An asparagine on an exposed strand, flanked by a helix and a histidine-bearing loop, marks the binding site on this target, a transketolase C-terminal domain-containing protein. All structures here are computer models, and every binding outcome is a prediction drawn from them rather than a measurement.

Target: MSKVNILDSEDDVLIIACGLAVQFALEAKEILLADNINATVMNLHTISPIDINAIVKYAKLTGAIVTAEEHQINGGMGSAVSEVLSRKHPTPQEFVGVQNTFGESGSGYELLKKYGVSTNAIVKAVKKVILRK

Starting minibinder, 70 residues: SPRQKDTVIFVNVDPEEIRRVFNILLRILRRRGIDISEAEEEFQRKFQKYLEKYERGEKSLVIVITVRVN

Structure prediction before any mutation:
């Protein structure tokens, strides 16, 4: 019997994160706990190939998804997760990542801050997606 | 009501990244005053198995760490 099955049934949201966003996700989880929101954090590094079974399992157990990544949302982890879930188990999803702004330069850390890849952005996305359950 | 768990899942993550993220989790748990000994034992058992599979080139590798709060 897996400990995950017992504890996952109580979580309100799945936060899937990669790269620098993983630390933001863990910090967001701590803040959300103070608001009585329980979050499962999944560190997902590889999207080619993506682990369909893991994503679907934890989407079913939580009913709501936030994806958080330091890369552009277009063609990134959030898109890959959304594609899997739209076909296998439709689940509300909010995206935290760098927005594609059509030719804007200045990539790197300044763009991350400008487009809101942060602990607070994840907290806000979680609160939004839970309302969509 | 009391919080009963913190669940962190690693999917196809490089072992060095897993160690880094787990250390971040431990720091957060200590700040909350949570006994981390169960989490450390669970991590060591699962990480050893994960390393063996990773070195063999296995795909779809998953570790689930669950911390229970008394």
């Amino acid at each position: 019997m897996s400990k995950v099955n017992i504890l996952d049934s109580e979580d309100d949201v799945l936060i899937i994160a990669c790269g620098l966003a993983v630390q933001f996700a863990l910090e967001a989880k701590e803040i959300l706990l103070a608001d009585n929101i329980n979050a499962t954090v999944m560190n997902l590094h590889t999207i080619s190939p993506i682990d369909i079974n893991a994503i679907v399992k934890y989407a079913k157990l939580t009913g709501a998804i936030v994806t958080a990544e330091e890369h552009q949302i277009n063609g990134g982890m959030g898109s890959a997760v959304s594609e899997v879930l739209s076909r296998k188990h439709p689940t509300p999803q909010e995206f935290v990542g760098v927005q594609n702004t059509f030719g804007e330069s200045g990539s790197g850390y300044e763009l991350l801050k400008k487009y809101g890849v942060s602990t607070n952005a994840i907290v806000k996305a979680v609160k939004k997606v839970i309302l969509r359950k | 009501s009391p919080r009963q768990k913190d669940t962190v899942i690693f999917v196809n993550v490089d072992p060095e990244e897993i160690r880094r993220v787990f250390n971040i989790l431990l720091r957060i748990l200590r700040r909350r005053g949570i006994d981390i000994s169960e989490a450390e034992e669970e991590f060591q058992r699962k990480f050893q198995k994960y390393l063996e599979k990773y070195e063999r080139g296995e795909k779809s590798l998953v570790i689930v760490i669950t911390v229970r709060v008394n």

That asparagine is target N43. The binder's first strand pairs with the target backbone at V41 and N43, while its first helix lies against target V22, Q23, L26 and E30. Each variant is compared with the reference, the best design so far.

## Position 42

Q: What does E42T do in the binder's second helix?

A: It scores level with the reference and is not kept. Neither glutamate nor threonine makes steady contact with the target, which probably explains the indifference.

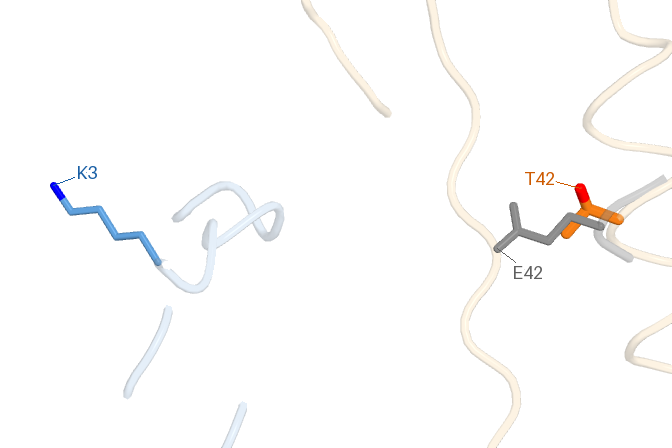
Binder E42T near target K3, with the old side chain gray, the new one orange and the target's residues blue. Throughout, dashed lines are the polar contacts of just the one model drawn; only those that persist from model to model count as bonds in the text.

## Position 21

Q: How does V21W fare in the first helix?

A: It scores far below the reference and is dropped. Valine rests against target V22, whereas the tryptophan variant has no reliably modelled pose. The large indole ring may not fit where the helices meet.

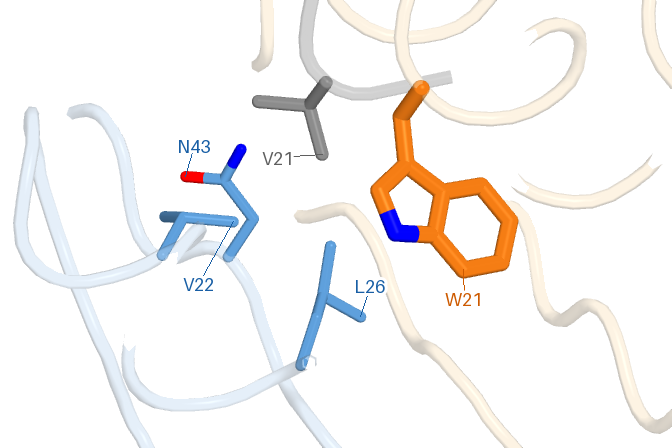
Binder V21W with target V22, L26 and N43.

## Positions 14 and 23

Q: What follows from D14P+N23Q, in a loop and the first helix?

A: The pair is predicted to bind more tightly and becomes the reference. Binder D14 had no steady partner, but proline lies against target H45, and binder V11 gains a backbone hydrogen bond to that histidine. Position 23 makes no lasting contact either way. Proline may steady the loop, though neither substitution is tested alone.

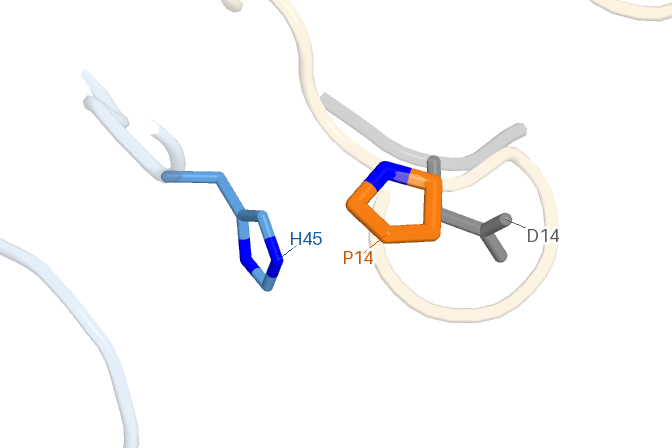
Binder D14P with target H45.

## Position 17

Q: What is the effect of E17Y in the first helix?

A: It underperforms in silico and is set aside. In the reference, glutamate hydrogen-bonds to target N43 and H45; tyrosine only leans on H45. Ring packing seems a poor trade for those polar interactions.

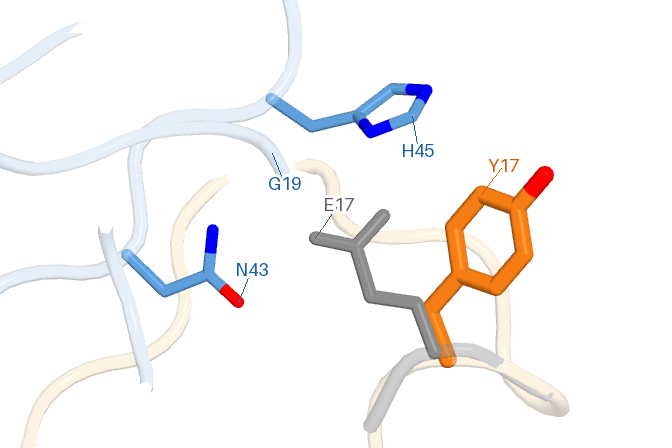
Binder E17Y with target G19, N43 and H45.

## Positions 8 and 32

Q: How does V8A+R32W, spanning the first strand and helix, compare?

A: Predicted binding is far weaker, so the reference stands. Binder V8 touched target L26 and binder R32 lay against target E30, but the variant cannot be placed with confidence. Alanine removes nonpolar bulk, and tryptophan removes a positive charge beside an acid. Either or both could be responsible.

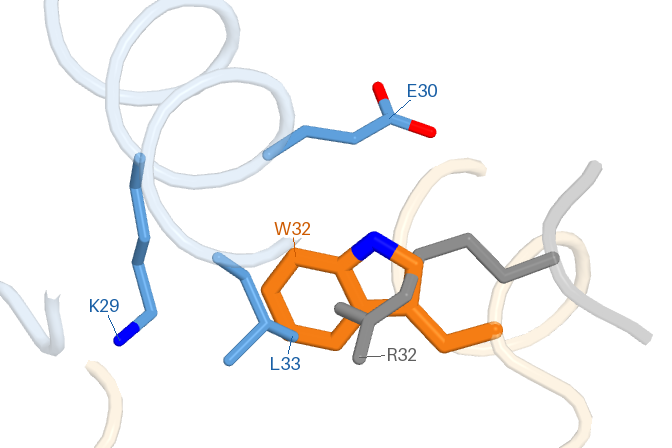
Binder R32W with target K29, E30 and L33.

## Positions 5 and 10

Q: What happens with K5L+F10H in the first strand?

A: The score hardly moves, and neither substitution is retained. Binder K5 only grazed target K29, while leucine meets target I6. Histidine keeps phenylalanine's packing against target N43 and adds a hydrogen bond to it. Binder T7 also picks up target I6, but loses target T40 and its backbone bond to V41. Gains and losses may cancel.

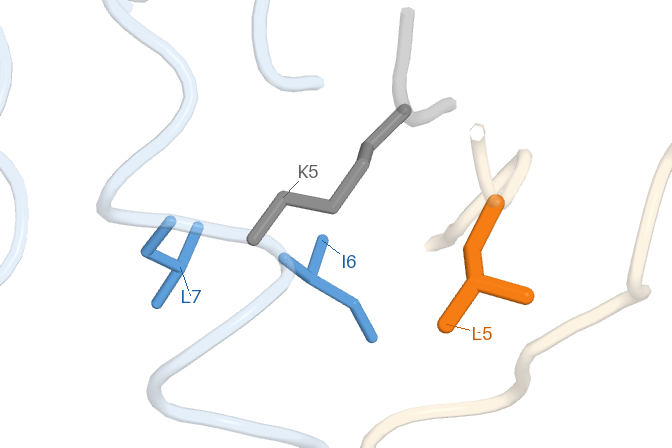
Binder K5L with target I6 and L7.

## Position 6

Q: What does the charge reversal D6R do in the first strand?

A: It outperforms the reference in silico and replaces it. Aspartate formed a salt bridge with target K29. Arginine bridges to target E30 instead and lies along K29, E30 and L33, so its reach and charge plausibly suit this helix. Binder K5 and L25 gain contacts with target D8 and L26, respectively, although binder V11 loses its backbone bond to target H45.

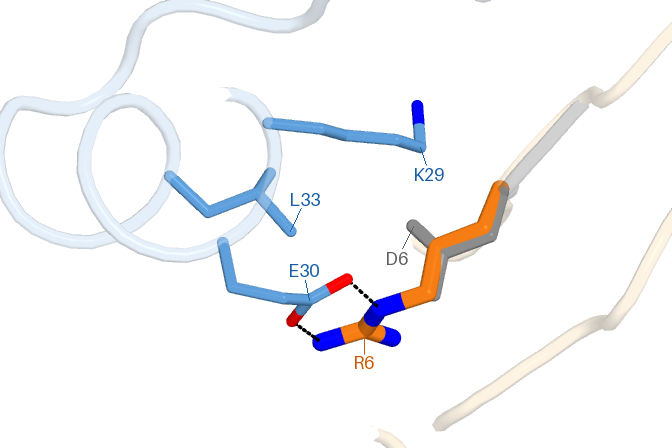
Binder D6R with target K29, E30 and L33.

## Position 28

Q: How does I28M compare in the first helix?

A: It scores below the reference and is discarded. Isoleucine touches target L26, E27 and E30, while methionine loses E30. A branched, less flexible side chain may fill this spot better.

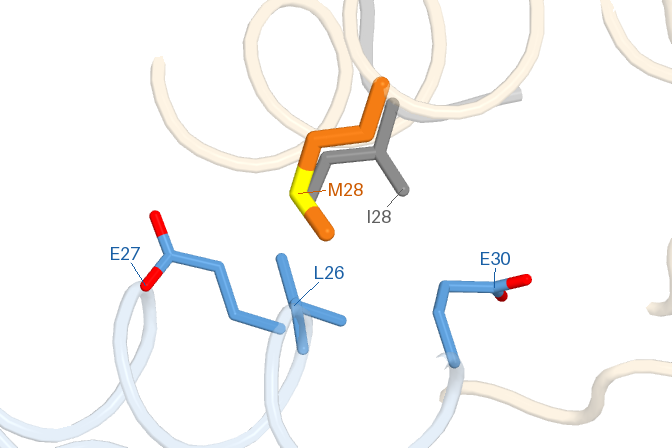
Binder I28M with target L26, E27 and E30.

## Position 6 with lysine

Q: What comes of R6K, which preserves the charge?

A: It is predicted to bind far more weakly, and arginine stays. Lysine keeps the salt bridge to target E30 and the contact with K29, but loses L33; binder K5 also leaves target D8. Charge alone appears insufficient, perhaps because arginine's flat guanidinium group offers more surface and hydrogen-bond donors.

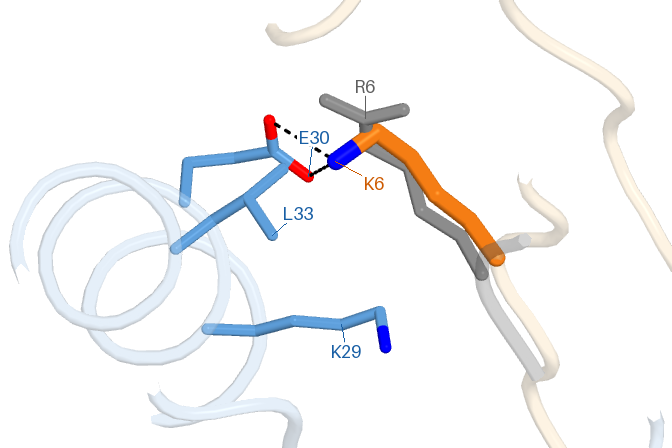
Binder R6K with target K29, E30 and L33.

## Position 59

Q: What does K59I do in a binder loop?

A: It scores above the reference and is carried forward. Neither side chain steadily touches the target, so direct contacts do not explain the gain. Elsewhere, binder P2 now meets target N38, and binder R3 packs against target L33 and hydrogen-bonds to its backbone. Binder K5, R6 and T7 lose contact with target D8, K29 and T40, respectively.

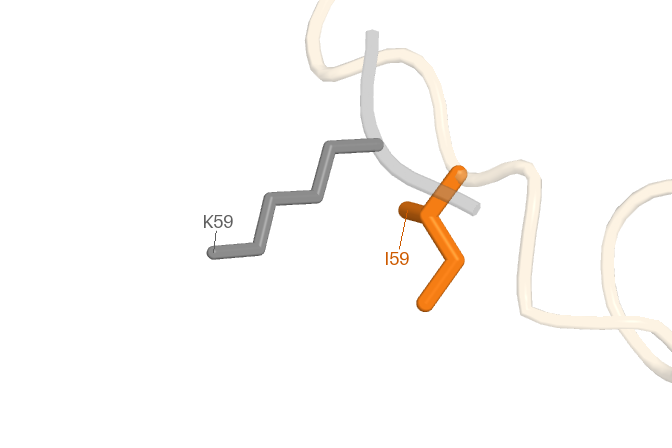
Binder K59I, with the old binder laid onto the new pose and no target residue close enough to draw.

## Position 2

Q: How does P2R fare in the N-terminal loop?

A: Predicted binding is essentially unchanged, and proline remains. Both residues rest against target N38, suggesting that this peripheral contact tolerates quite different side chains.

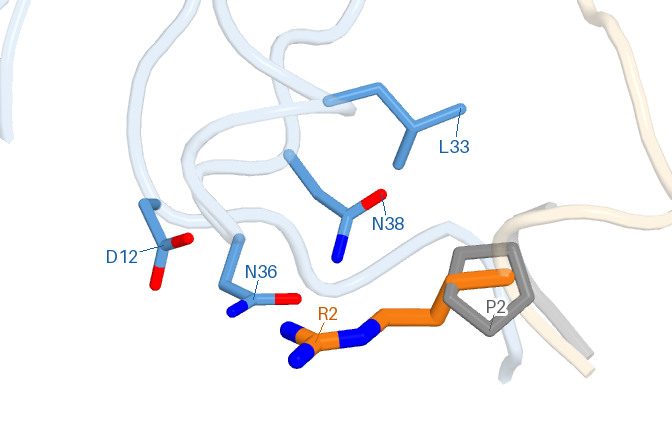
Binder P2R with target D12, L33, N36 and N38.

## Position 6 with lysine, revisited

Q: What does R6K do now that the reference carries K59I?

A: Again it scores far below the reference and is dropped. The salt bridge to target E30 survives, but packing moves from E30 to K29, and binder P2 and R3 lose their hold on target N38 and L33. R6 does not touch target L33 in this reference, so that contact cannot be the whole reason for arginine's advantage.

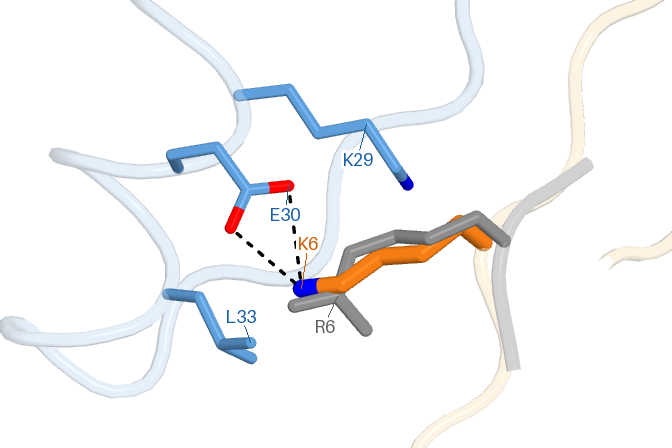
Binder R6K with target K29, E30 and L33.

## Position 10

Q: What is the result of F10Q in the first strand?

A: The variant underperforms by a wide margin and is not adopted. Phenylalanine covers target N43, whereas with glutamine no dependable pose emerges. Since histidine was tolerated alongside K5L, a flat ring may matter more here than hydrophobicity alone.

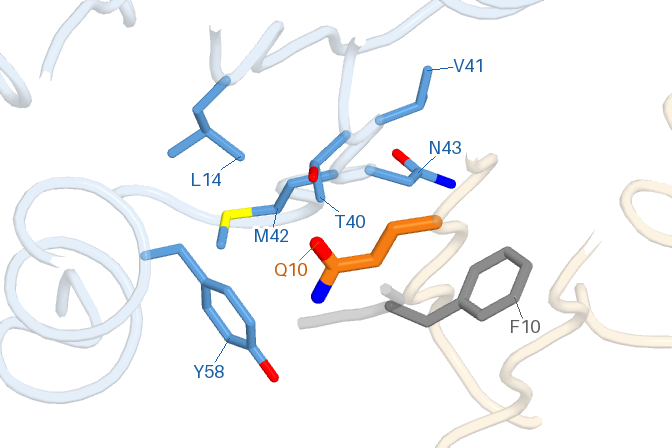
Binder F10Q, laid onto the earlier design's pose, with target L14, T40, V41, M42, N43 and Y58.

## Position 25

Q: How does L25Q compare in the first helix?

A: It roughly ties with the reference, which keeps leucine. Both side chains touch target L26, so this contact apparently accepts a polar residue of similar size.

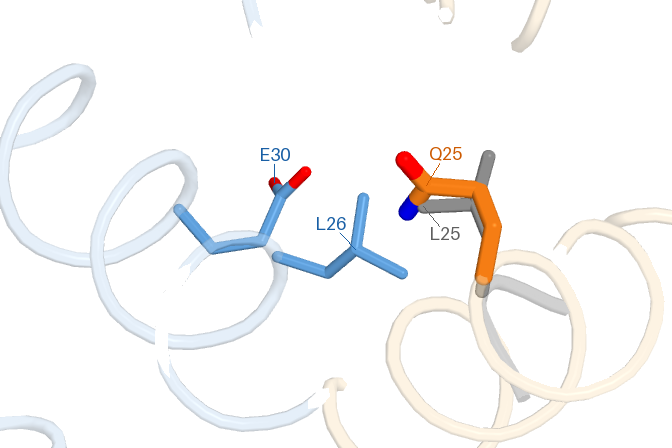
Binder L25Q with target L26 and E30.

## Position 6 with aspartate

Q: What happens when R6D restores the starting residue?

A: Predicted binding becomes far weaker, so R6 is retained. Aspartate regains its salt bridge to target K29 but sits near the like-charged E30, which probably repels it. The pose shifts: binder E17 gains a hydrogen bond to target H45 and binder I28 touches target E30, while binder P2 and R3 lose target N38 and L33.

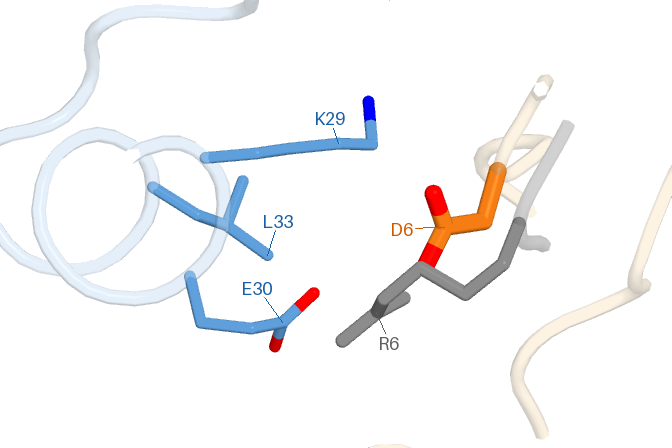
Binder R6D with target K29, E30 and L33.

## Positions 8 and 9

Q: What does V8A+I9P do in the first strand?

A: It scores far below the reference and is discarded, with no confidently modelled pose. Binder V8 only brushed target L26 and V41, but binder I9 packed against target T40, M42 and Y58 and made backbone bonds to V41 and N43. Proline lacks an amide hydrogen and probably disrupts that pairing. Still, V8A appears in both poorly scoring pairs and may contribute.

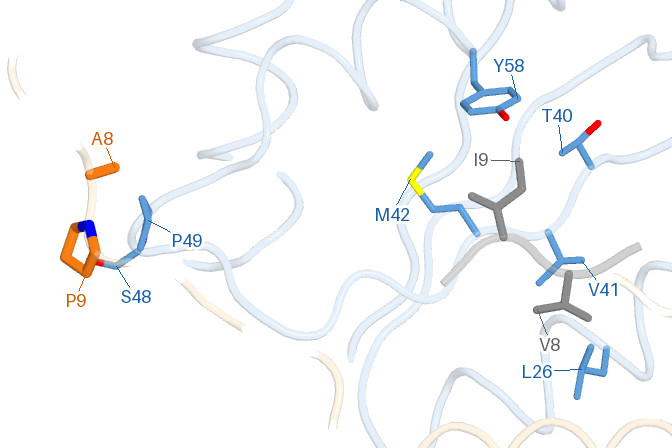
Binder V8A+I9P, laid onto the earlier design's pose, with target L26, T40, V41, M42, S48, P49 and Y58.

## The resulting design

The best design carries D6R+D14P+N23Q+K59I. It scores far above the start, and its interface is modelled with confidence.

Final sequence: SPRQKRTVIFVNVPPEEIRRVFQILLRILRRRGIDISEAEEEFQRKFQKYLEKYERGEISLVIVITVRVN

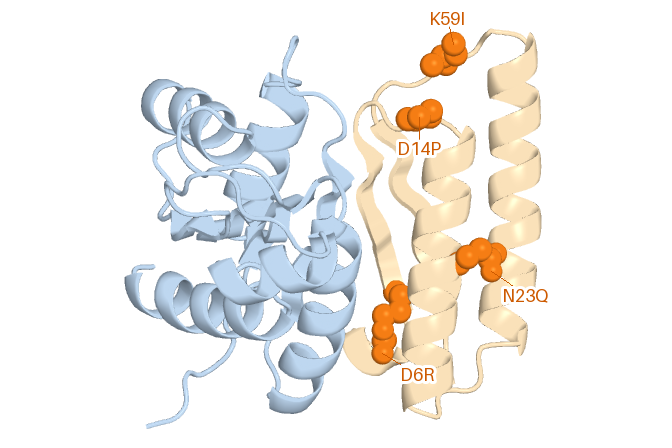
The whole final complex, with the target pale blue, the binder pale orange and side chains that differ from the start as orange spheres.

## What this target wants

The predictions favor an intact binder strand pairing with target V41, N43 and H45. Nonpolar I9 and V11 cover target M42 and its neighbors, and a ring at binder position 10 lies over target N43. Arginine at binder position 6, facing target E30, is clearly preferred to lysine or aspartate.

In the binder's helix, the models favor compact V21 against target V22, branched I28 against target L26 and E27, and glutamate over tyrosine at position 17. Binder P14 beside target H45 is favored as a pair with Q23, and I59 seems to help indirectly. Binder positions 2, 25 and 42 tolerate the substitutions tried.

The predictions argue against tryptophan at binder position 21, glutamine at 10 and methionine at 28, and against V8A combined with either R32W or a proline in the paired strand.